Target, a DUF4031 domain-containing protein from Alphaproteobacteria: MTVYIDNARRHYRGMRMCHMVADSTEELFAMVDLIGVDRKHIQFRGLAKEHFDVCAAMRDKALAAGAVPVSSREIVRIMQSRNSS

Starting binder, a 125-residue nanobody: QVQLVESGGGSVQAGGSLRLSCAASGKTSTIVTNGWFRQAPGKEREGVAALDRGSGIRYYADSVKGRFTVSLDNAKNTVYLQMNSLKPEDTALYYCAAETKIDDDDDSYHRLDYWGQGTQVTVSA

Here is the predicted structure of the unmutated complex.
């Protein structure tokens, strides 16, 4: 299971939002089920661009559950890799 | 705020073509990605195609690759979905959607994704 999460610091009312992606939809859904994020918040389901935006608290839970910290540039590379497959 | 209005849906026989349009108005300069989604009865809504406005990269679901093309007429603020070689399994309610950036002070975990009301596409055998 490989789930990737960045540390983008986009501000919304005092929150910092990160992108979370995975190698597959199933892995992404398994992670959000585990950390308590509702699956309905998925963006771009079924496309290589699919991801979740998560706050810092949820990022911490994802990291504790085994998510791999990566740069925002690497998130884009993962999406592009899935898109070219 | 962004408003999206779909048009171009309808009924067509298998093998036919349709072109969907999605006219955007409001703060359209904030749009970073345009997307097309569809939902058939009893199924989850799924992505069909997306266009990243900055990079120009287009995304397609595997089930539509080679048959569907997403494009943008920036002067008209209108995104298109050209659907060729239509199949009965393409029958669905089609939505256009926009992902937007917020001003420097506001980038939302809960930001409003902008969606049209949907246009029906029905493909008969």
């Amino acid at each position: 299971m490989t789930v990737y999460i960045d540390n983008a610091r986009r501000h919304y009312r005092g929150m910092r939002m990160c992108h979370m992606v995975a190698d597959s939809t199933e892995e992404l859904f398994a992670m959000v089920d585990l950390i308590g994020v509702d699956r309905k918040h998925i963006q771009f389901r079924g496309l290589a661009k699919e991801h979740f935006d998560v706050c810092a608290a949820m990022r911490d839970k994802a990291l504790a559950a085994g998510a791999v910290p990566v740069s925002s540039r690497e998130i884009v590379r993962i999406m592009q890799s899935r898109n070219s497959s | 705020q962004v408003q999206l209005v779909e048009s171009g849906g309808g009924s067509v026989q298998a093998g036919g073509s349709l072109r969907l349009s999605c006219a955007a108005s409001g703060k359209t300069s904030t749009i970073v990605t345009n997307g097309w989604f569809r939902q058939a009865p009893g199924k989850e809504r799924e992505g069909v195609a997306a266009l990243d406005r900055g990079s120009g990269i287009r995304y397609y679901a595997d089930s539509v690759k080679g048959r569907f093309t997403v494009s943008l007429d920036n002067a008209k603020n209108t995104v298109y979905l050209q659907m060729n070689s239509l199949k009965p399994e393409d029958t669905a309610l089609y939505y256009c959607a926009a992902e937007t950036k917020i001003d420097d002070d506001d980038d939302s975990y809960h930001r409003l994704d902008y969606w049209g009301q949907g246009t029906q596409v029905t493909v008969s055998a």

The site combined a target loop running from Q43 to K49, strand residues R10, H11, Y12, M17 and D53, and a helix bearing Q80 and N83. At the start, binder T33, F37, A50 and E99 gathered around target F44, while the nanobody's framework residues E44 and G47 held target R45. Residues are numbered sequentially along each chain, not by an antibody scheme. All structures and outcomes here were computed, and none was measured.

The first mutant was D52E/G54K/I102Y. Binder D52, in CDR2, only grazed target K49, and neither G54 nor the CDR3 residue I102 had a steady partner. Predicted binding was stronger than for the starting design. E52 formed a salt bridge with target K49, Y102 lay against target Y12 and R13, and K54 made no lasting contact. The longer acid and the added ring probably reached surfaces their predecessors could not, though their contributions were not separated. This mutant became the parent, the design on which further substitutions were made.

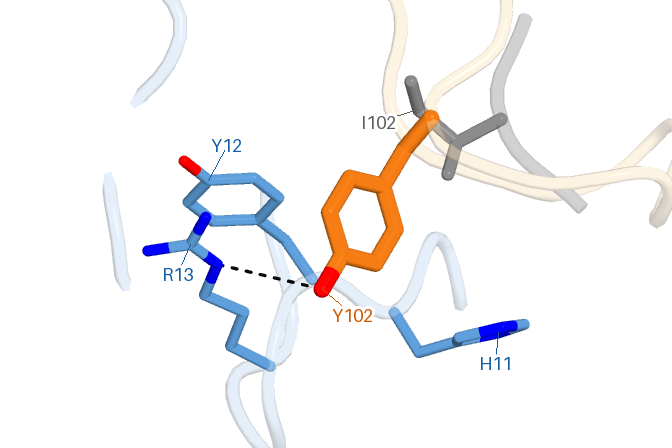
Binder I102Y beside target H11, Y12 and R13, with the old side chain in gray, the new one in orange and target residues in blue. Here and below, any dashes link polar atoms that lie close in one sampled model; some don't hold up in repeat predictions, and the text doesn't count them.

Y59N/Y109K replaced two tyrosines. Y59, in CDR2, had rested on target L47, A48, K49 and N83. Y109, in CDR3, had covered target Y12, M17 and D53 and shared a backbone hydrogen bond with H11. The pair was expected to hurt binding badly. N59 hydrogen-bonded to the target A48 backbone but gave up L47 and K49, and K109 merely brushed target Y12. Polar side chains apparently could not replace the broad surfaces of the rings.

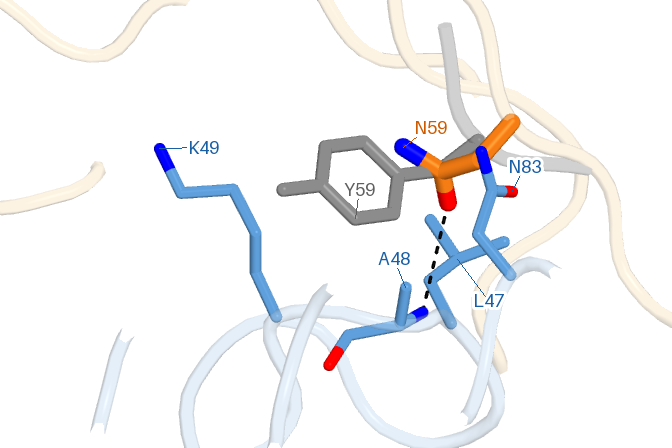
Binder Y59N with target L47, A48, K49 and N83.

In Y59H/Y109E, the tyrosine on the target loop became a smaller ring, and the one on the target strands became an acid. This mutant was predicted to bind far worse than the parent. It could not be placed reliably, so its contacts were unknown, but a glutamate near target D53 might have suffered charge repulsion.

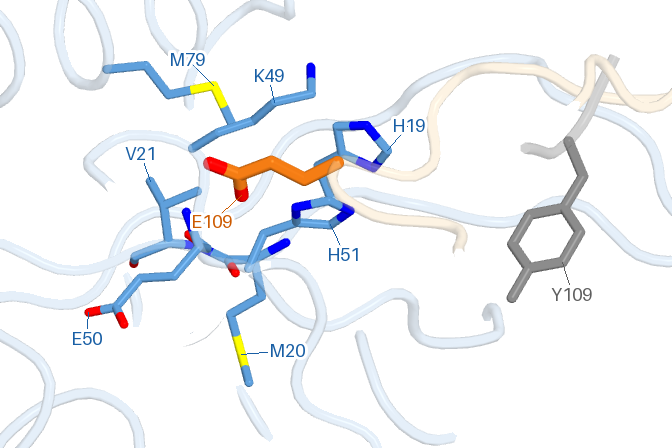
Binder Y109E, overlaid on the parent's pose, with target residues including H19, K49, E50 and H51.

T33I/R58V altered a CDR1 threonine that touched target F44 and K49, and a CDR2 arginine whose backbone bonded to target N83. Predicted binding was weaker. V58 kept that bond, which needed no particular side chain. I33 retained target F44 but not K49, and binder E52, Y59 and E99 each lost some packing on the loop. A small polar group may have suited the space beside the lysine better.

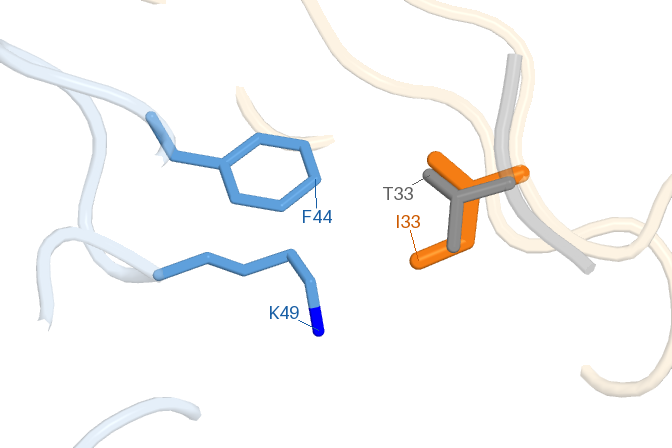
Binder T33I next to target F44 and K49.

E99R/Y109L changed binder E99, which lay against target F44, together with the tyrosine over target Y12, M17 and D53. The substitutions were predicted to impair binding severely. The nanobody shifted, with R99 bonding to target H51 and D53 and L109 touching only target M17. The new salt bridge to D53 seemed poor compensation for the lost packing.

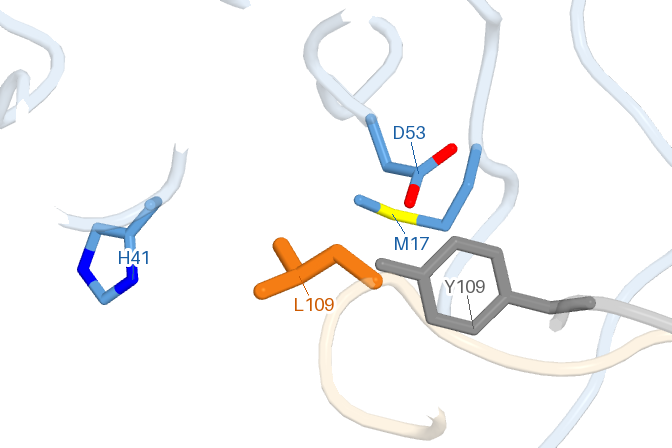
Binder Y109L with target M17, H41 and D53, the parent overlaid on the mutant's pose.

Next came Y59E/D107Y. Binder Y59 spanned target L47 to K49 and N83, whereas D107 only skimmed target R10 and H11. Predicted binding was much weaker. Y107 settled on target R10 and E59 still reached the loop, but both position 59 and the binder R58 backbone lost their hold on target N83. The tyrosine may have mattered because it linked the target's loop and helix.

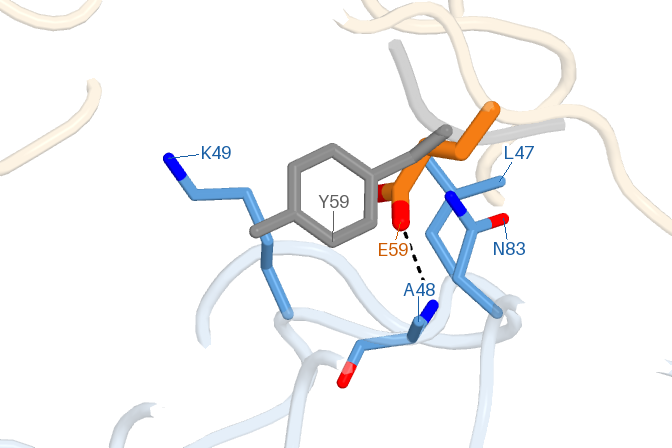
Binder Y59E among target L47, A48, K49 and N83.

Y59L/S108H/L112R put an aliphatic residue in that same position. It also replaced S108, in slight contact with target R10 and H11, and L112, which leaned on target F44 and bonded through its backbone to Q43. The combination was expected to hurt greatly, and no dependable pose emerged. Losing the ring and bringing a charge up to target F44 were both plausible causes.

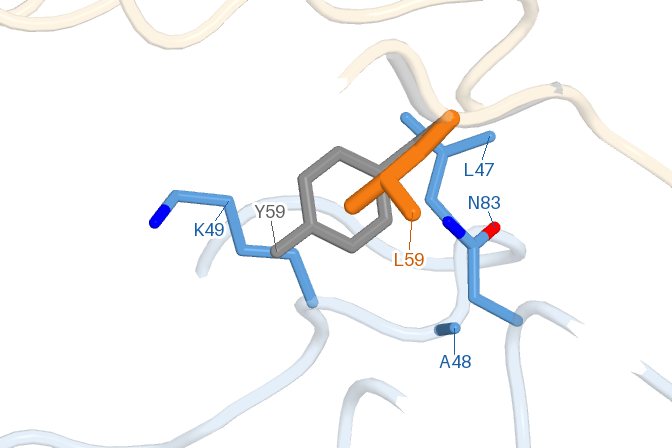
Binder Y59L, superimposed on the parent's pose, with target L47, A48, K49 and N83.

D105R/R111L involved two lightly engaged CDR3 residues, D105 near target H11 and R111 near target H41 and Q43. Together the substitutions were predicted to boost binding. R105 packed against target H11, L111 met target Y12, and binder D107 gained a backbone hydrogen bond with target H11. A closer fit along this strand probably outweighed losses at the loop, including the bond from binder L112 to target Q43. This mutant became the parent.

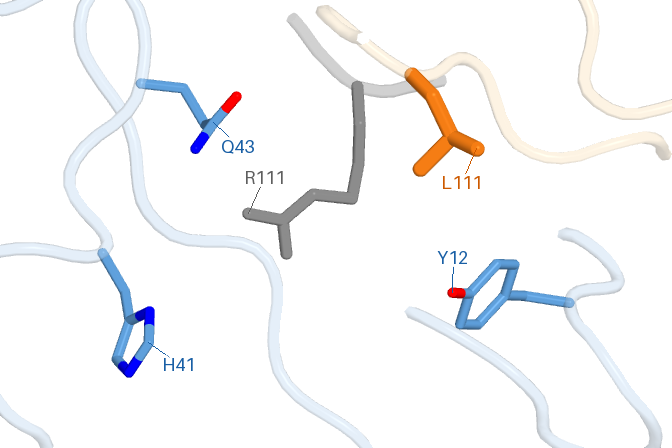
Binder R111L with target Y12, H41 and Q43.

Y59E/E99F/L112F placed phenylalanines at two binder positions that touched target F44, and an acid where tyrosine had bridged loop and helix. The mutant was predicted to bind far worse. With no trustworthy pose, contacts could not explain why, although crowding around target F44 might have added to the loss of binder Y59.

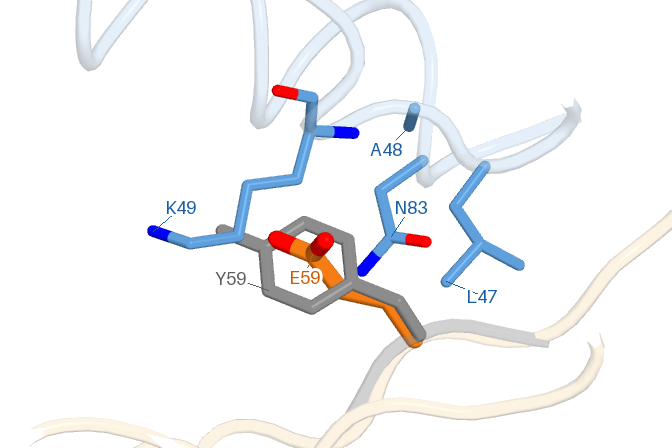
Binder Y59E, laid over the parent's pose, near target L47, A48, K49 and N83.

In R58T/Y109F/L111R, binder position 109 lost its hydroxyl, having hydrogen-bonded to target D53 in this parent. R58 had a backbone bond to target N83, and L111 sat on target Y12. Predicted binding was essentially unchanged, and the parent was kept. T58 preserved the backbone bond, F109 kept the ring's packing and added target R10, and R111 let go of target Y12. The hydroxyl looked dispensable, though gains and losses could have cancelled.

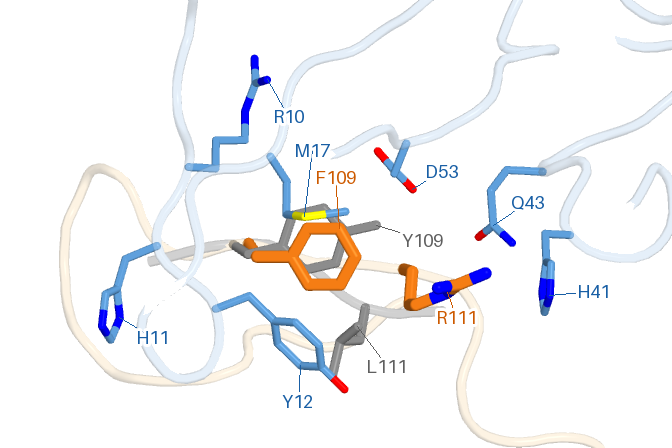
Binder Y109F and L111R with target R10, H11, Y12, M17, H41, Q43 and D53.

E52D/Y59D shortened the acid paired with target K49 and put another aspartate in place of the tyrosine on target L47 to K49 and N83. This was predicted to diminish binding sharply. D52 had no steady partner. D59 bonded to the target A48 backbone but missed K49, and binder R58 lost its bond to target N83. Both side chains were probably too short to hold K49 as before.

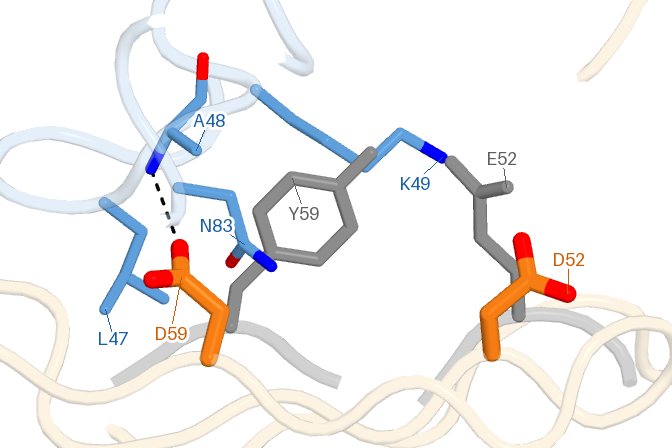
Binder Y59D and E52D with target L47, A48, K49 and N83.

R58T/D103G/Y109F revisited the residue bonded to target N83 and the ring on target Y12, M17 and D53, while removing an aspartate that grazed target H11. The set was predicted to improve binding. T58 kept its bond, F109 again added target R10, and G103 had no stable contact. Backbone bonds formed from binder D107 to target R10 and from binder L112 to target Q43, as contacts with target H11 and R13 fell away. Glycine may have let CDR3 resettle, or keeping L111 may have revealed a benefit of the other two substitutions. All three were carried into the new parent.

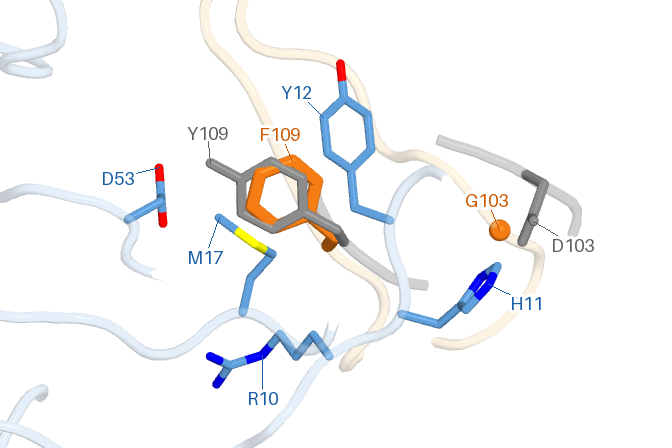
Binder Y109F and D103G with target R10, H11, Y12, M17 and D53.

T33E/A50V enlarged two small binder residues beside target F44, of which T33 also touched target K49. Predicted binding was far weaker. E33 made a salt bridge with target K49 and V50 reached target L47, but the pose moved, separating binder E99, Y102 and D107 from target F44, Y12 and R10, respectively. The pocket around F44 seemed to have little room to spare.

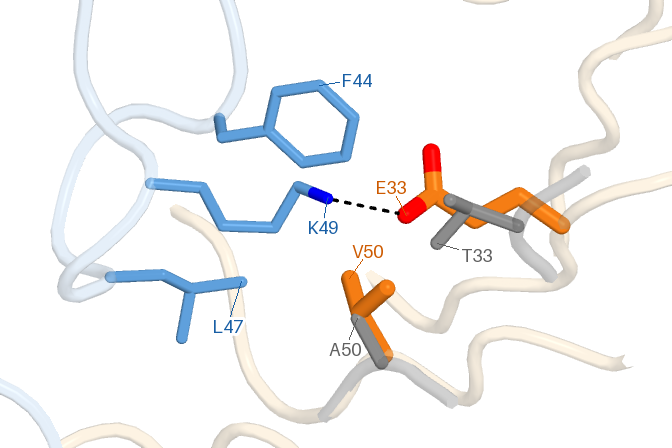
Binder A50V and T33E around target F44, L47 and K49.

I57F/T58L/F109E changed I57, which lightly touched target Q80 and N83, its neighbor T58, bonded to target N83, and the ring on target R10, Y12, M17 and D53. These substitutions were expected to hurt substantially. No reliable pose was found, but as with the earlier glutamate at 109, trading a ring for a charge near target D53 was a likely cost.

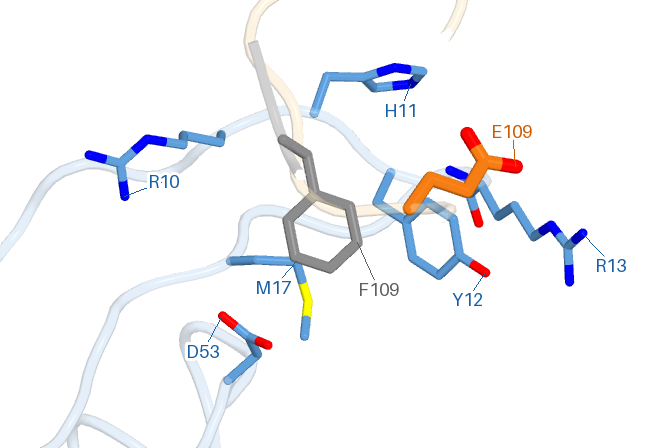
Binder F109E, overlaid on the parent's pose, with target R10 to R13, M17 and D53.

T33V/F109H/L112F affected two binder residues flanking target F44, along with the phenylalanine on the target strands. The mutant was predicted to bind much worse and could not be positioned with confidence. Histidine may have been too polar at 109, or phenylalanine too bulky at 112, and the loss of the threonine hydroxyl could also have counted.

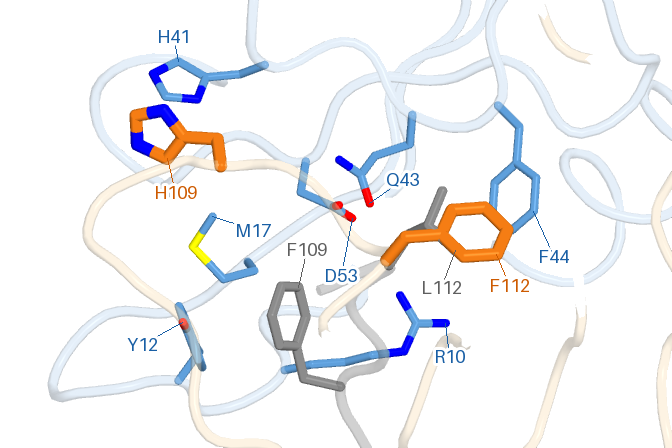
Binder F109H and L112F, superimposed on the parent's pose, with target residues including Y12, M17, Q43, F44 and D53.

In S108P/L112V, the serine had only brushed target R10, while the leucine had engaged target Q43 and F44. The pair was predicted to impair binding heavily, and there was no reliable pose to inspect. Proline could have distorted the backbone next to binder F109, and valine could have fallen short of target F44.

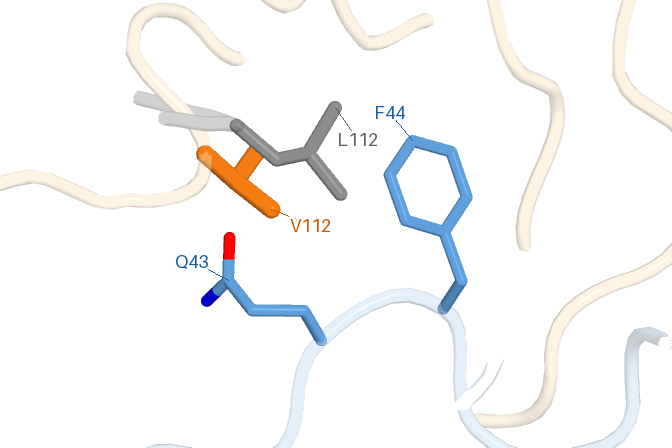
Binder L112V, laid over the parent's pose, beside target Q43 and F44.

T58H/F109W/L111M enlarged the ring on target R10, Y12, M17 and D53. It also replaced T58, bonded to target N83, and L111, by now only loosely touching target Y12, Q43 and D53. Predicted binding was weaker. Yet H58 kept the backbone bond, W109 extended to target C18 and H19, and M111 rested on target Y12. The bonds from binder D107 to target R10 and binder L112 to target Q43 gave way to backbone bonds with target H11. The larger ring may have nudged CDR3 out of position, but the contacts alone did not explain the result.

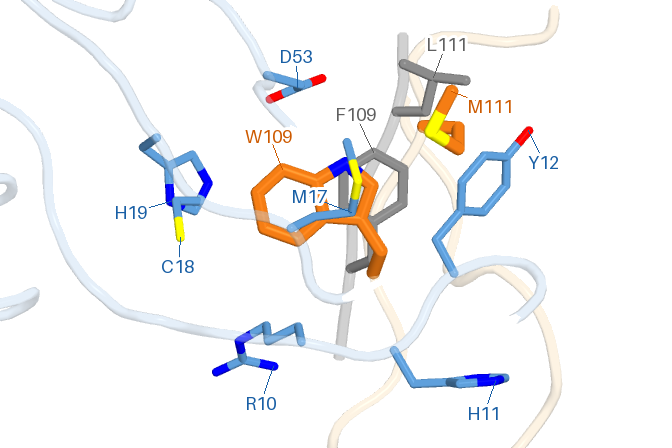
Binder F109W and L111M with target R10, H11, Y12, M17, C18, H19 and D53.

The best design overall carried D52E/G54K/R58T/I102Y/D103G/D105R/Y109F/R111L. It had a confidently modelled interface and was predicted to bind far better than the starting nanobody.

Its sequence was: QVQLVESGGGSVQAGGSLRLSCAASGKTSTIVTNGWFRQAPGKEREGVAALERKSGITYYADSVKGRFTVSLDNAKNTVYLQMNSLKPEDTALYYCAAETKYGDRDDSFHLLDYWGQGTQVTVSA

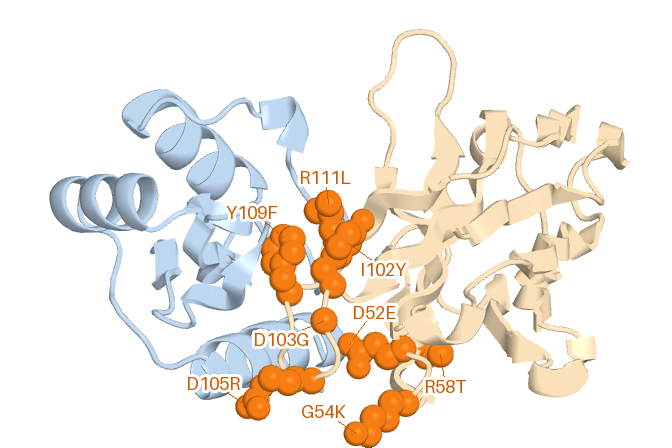
The whole final complex, with the target in pale blue, the binder in pale orange and side chains that differ from the start as orange spheres.

The predictions favored a binder with two aromatic anchors: tyrosine at 59, spanning the target loop and N83, and phenylalanine or tyrosine at 109, over target Y12, M17 and D53. They also favored a close-fitting pocket for target F44, lined by small T33 and A50 together with F37, E99 and L112. Around these, binder glutamates 44 and 52 paired with target R45 and K49, and a ring at 102 met target Y12. The binder backbone at 47, 58, 107 and 112 bonded to target R45, N83, R10 and Q43, respectively, with the bond at 58 surviving several side chains.

Because substitutions always came in groups, the rules for single positions remain inferences. The predictions argued against replacing Y59, putting a charged, aliphatic or differently sized ring residue at 109, enlarging 33 and 50, or exchanging E99 or L112. Extra contacts, even salt bridges, were not favored when they came at the expense of the anchors or the fit around target F44.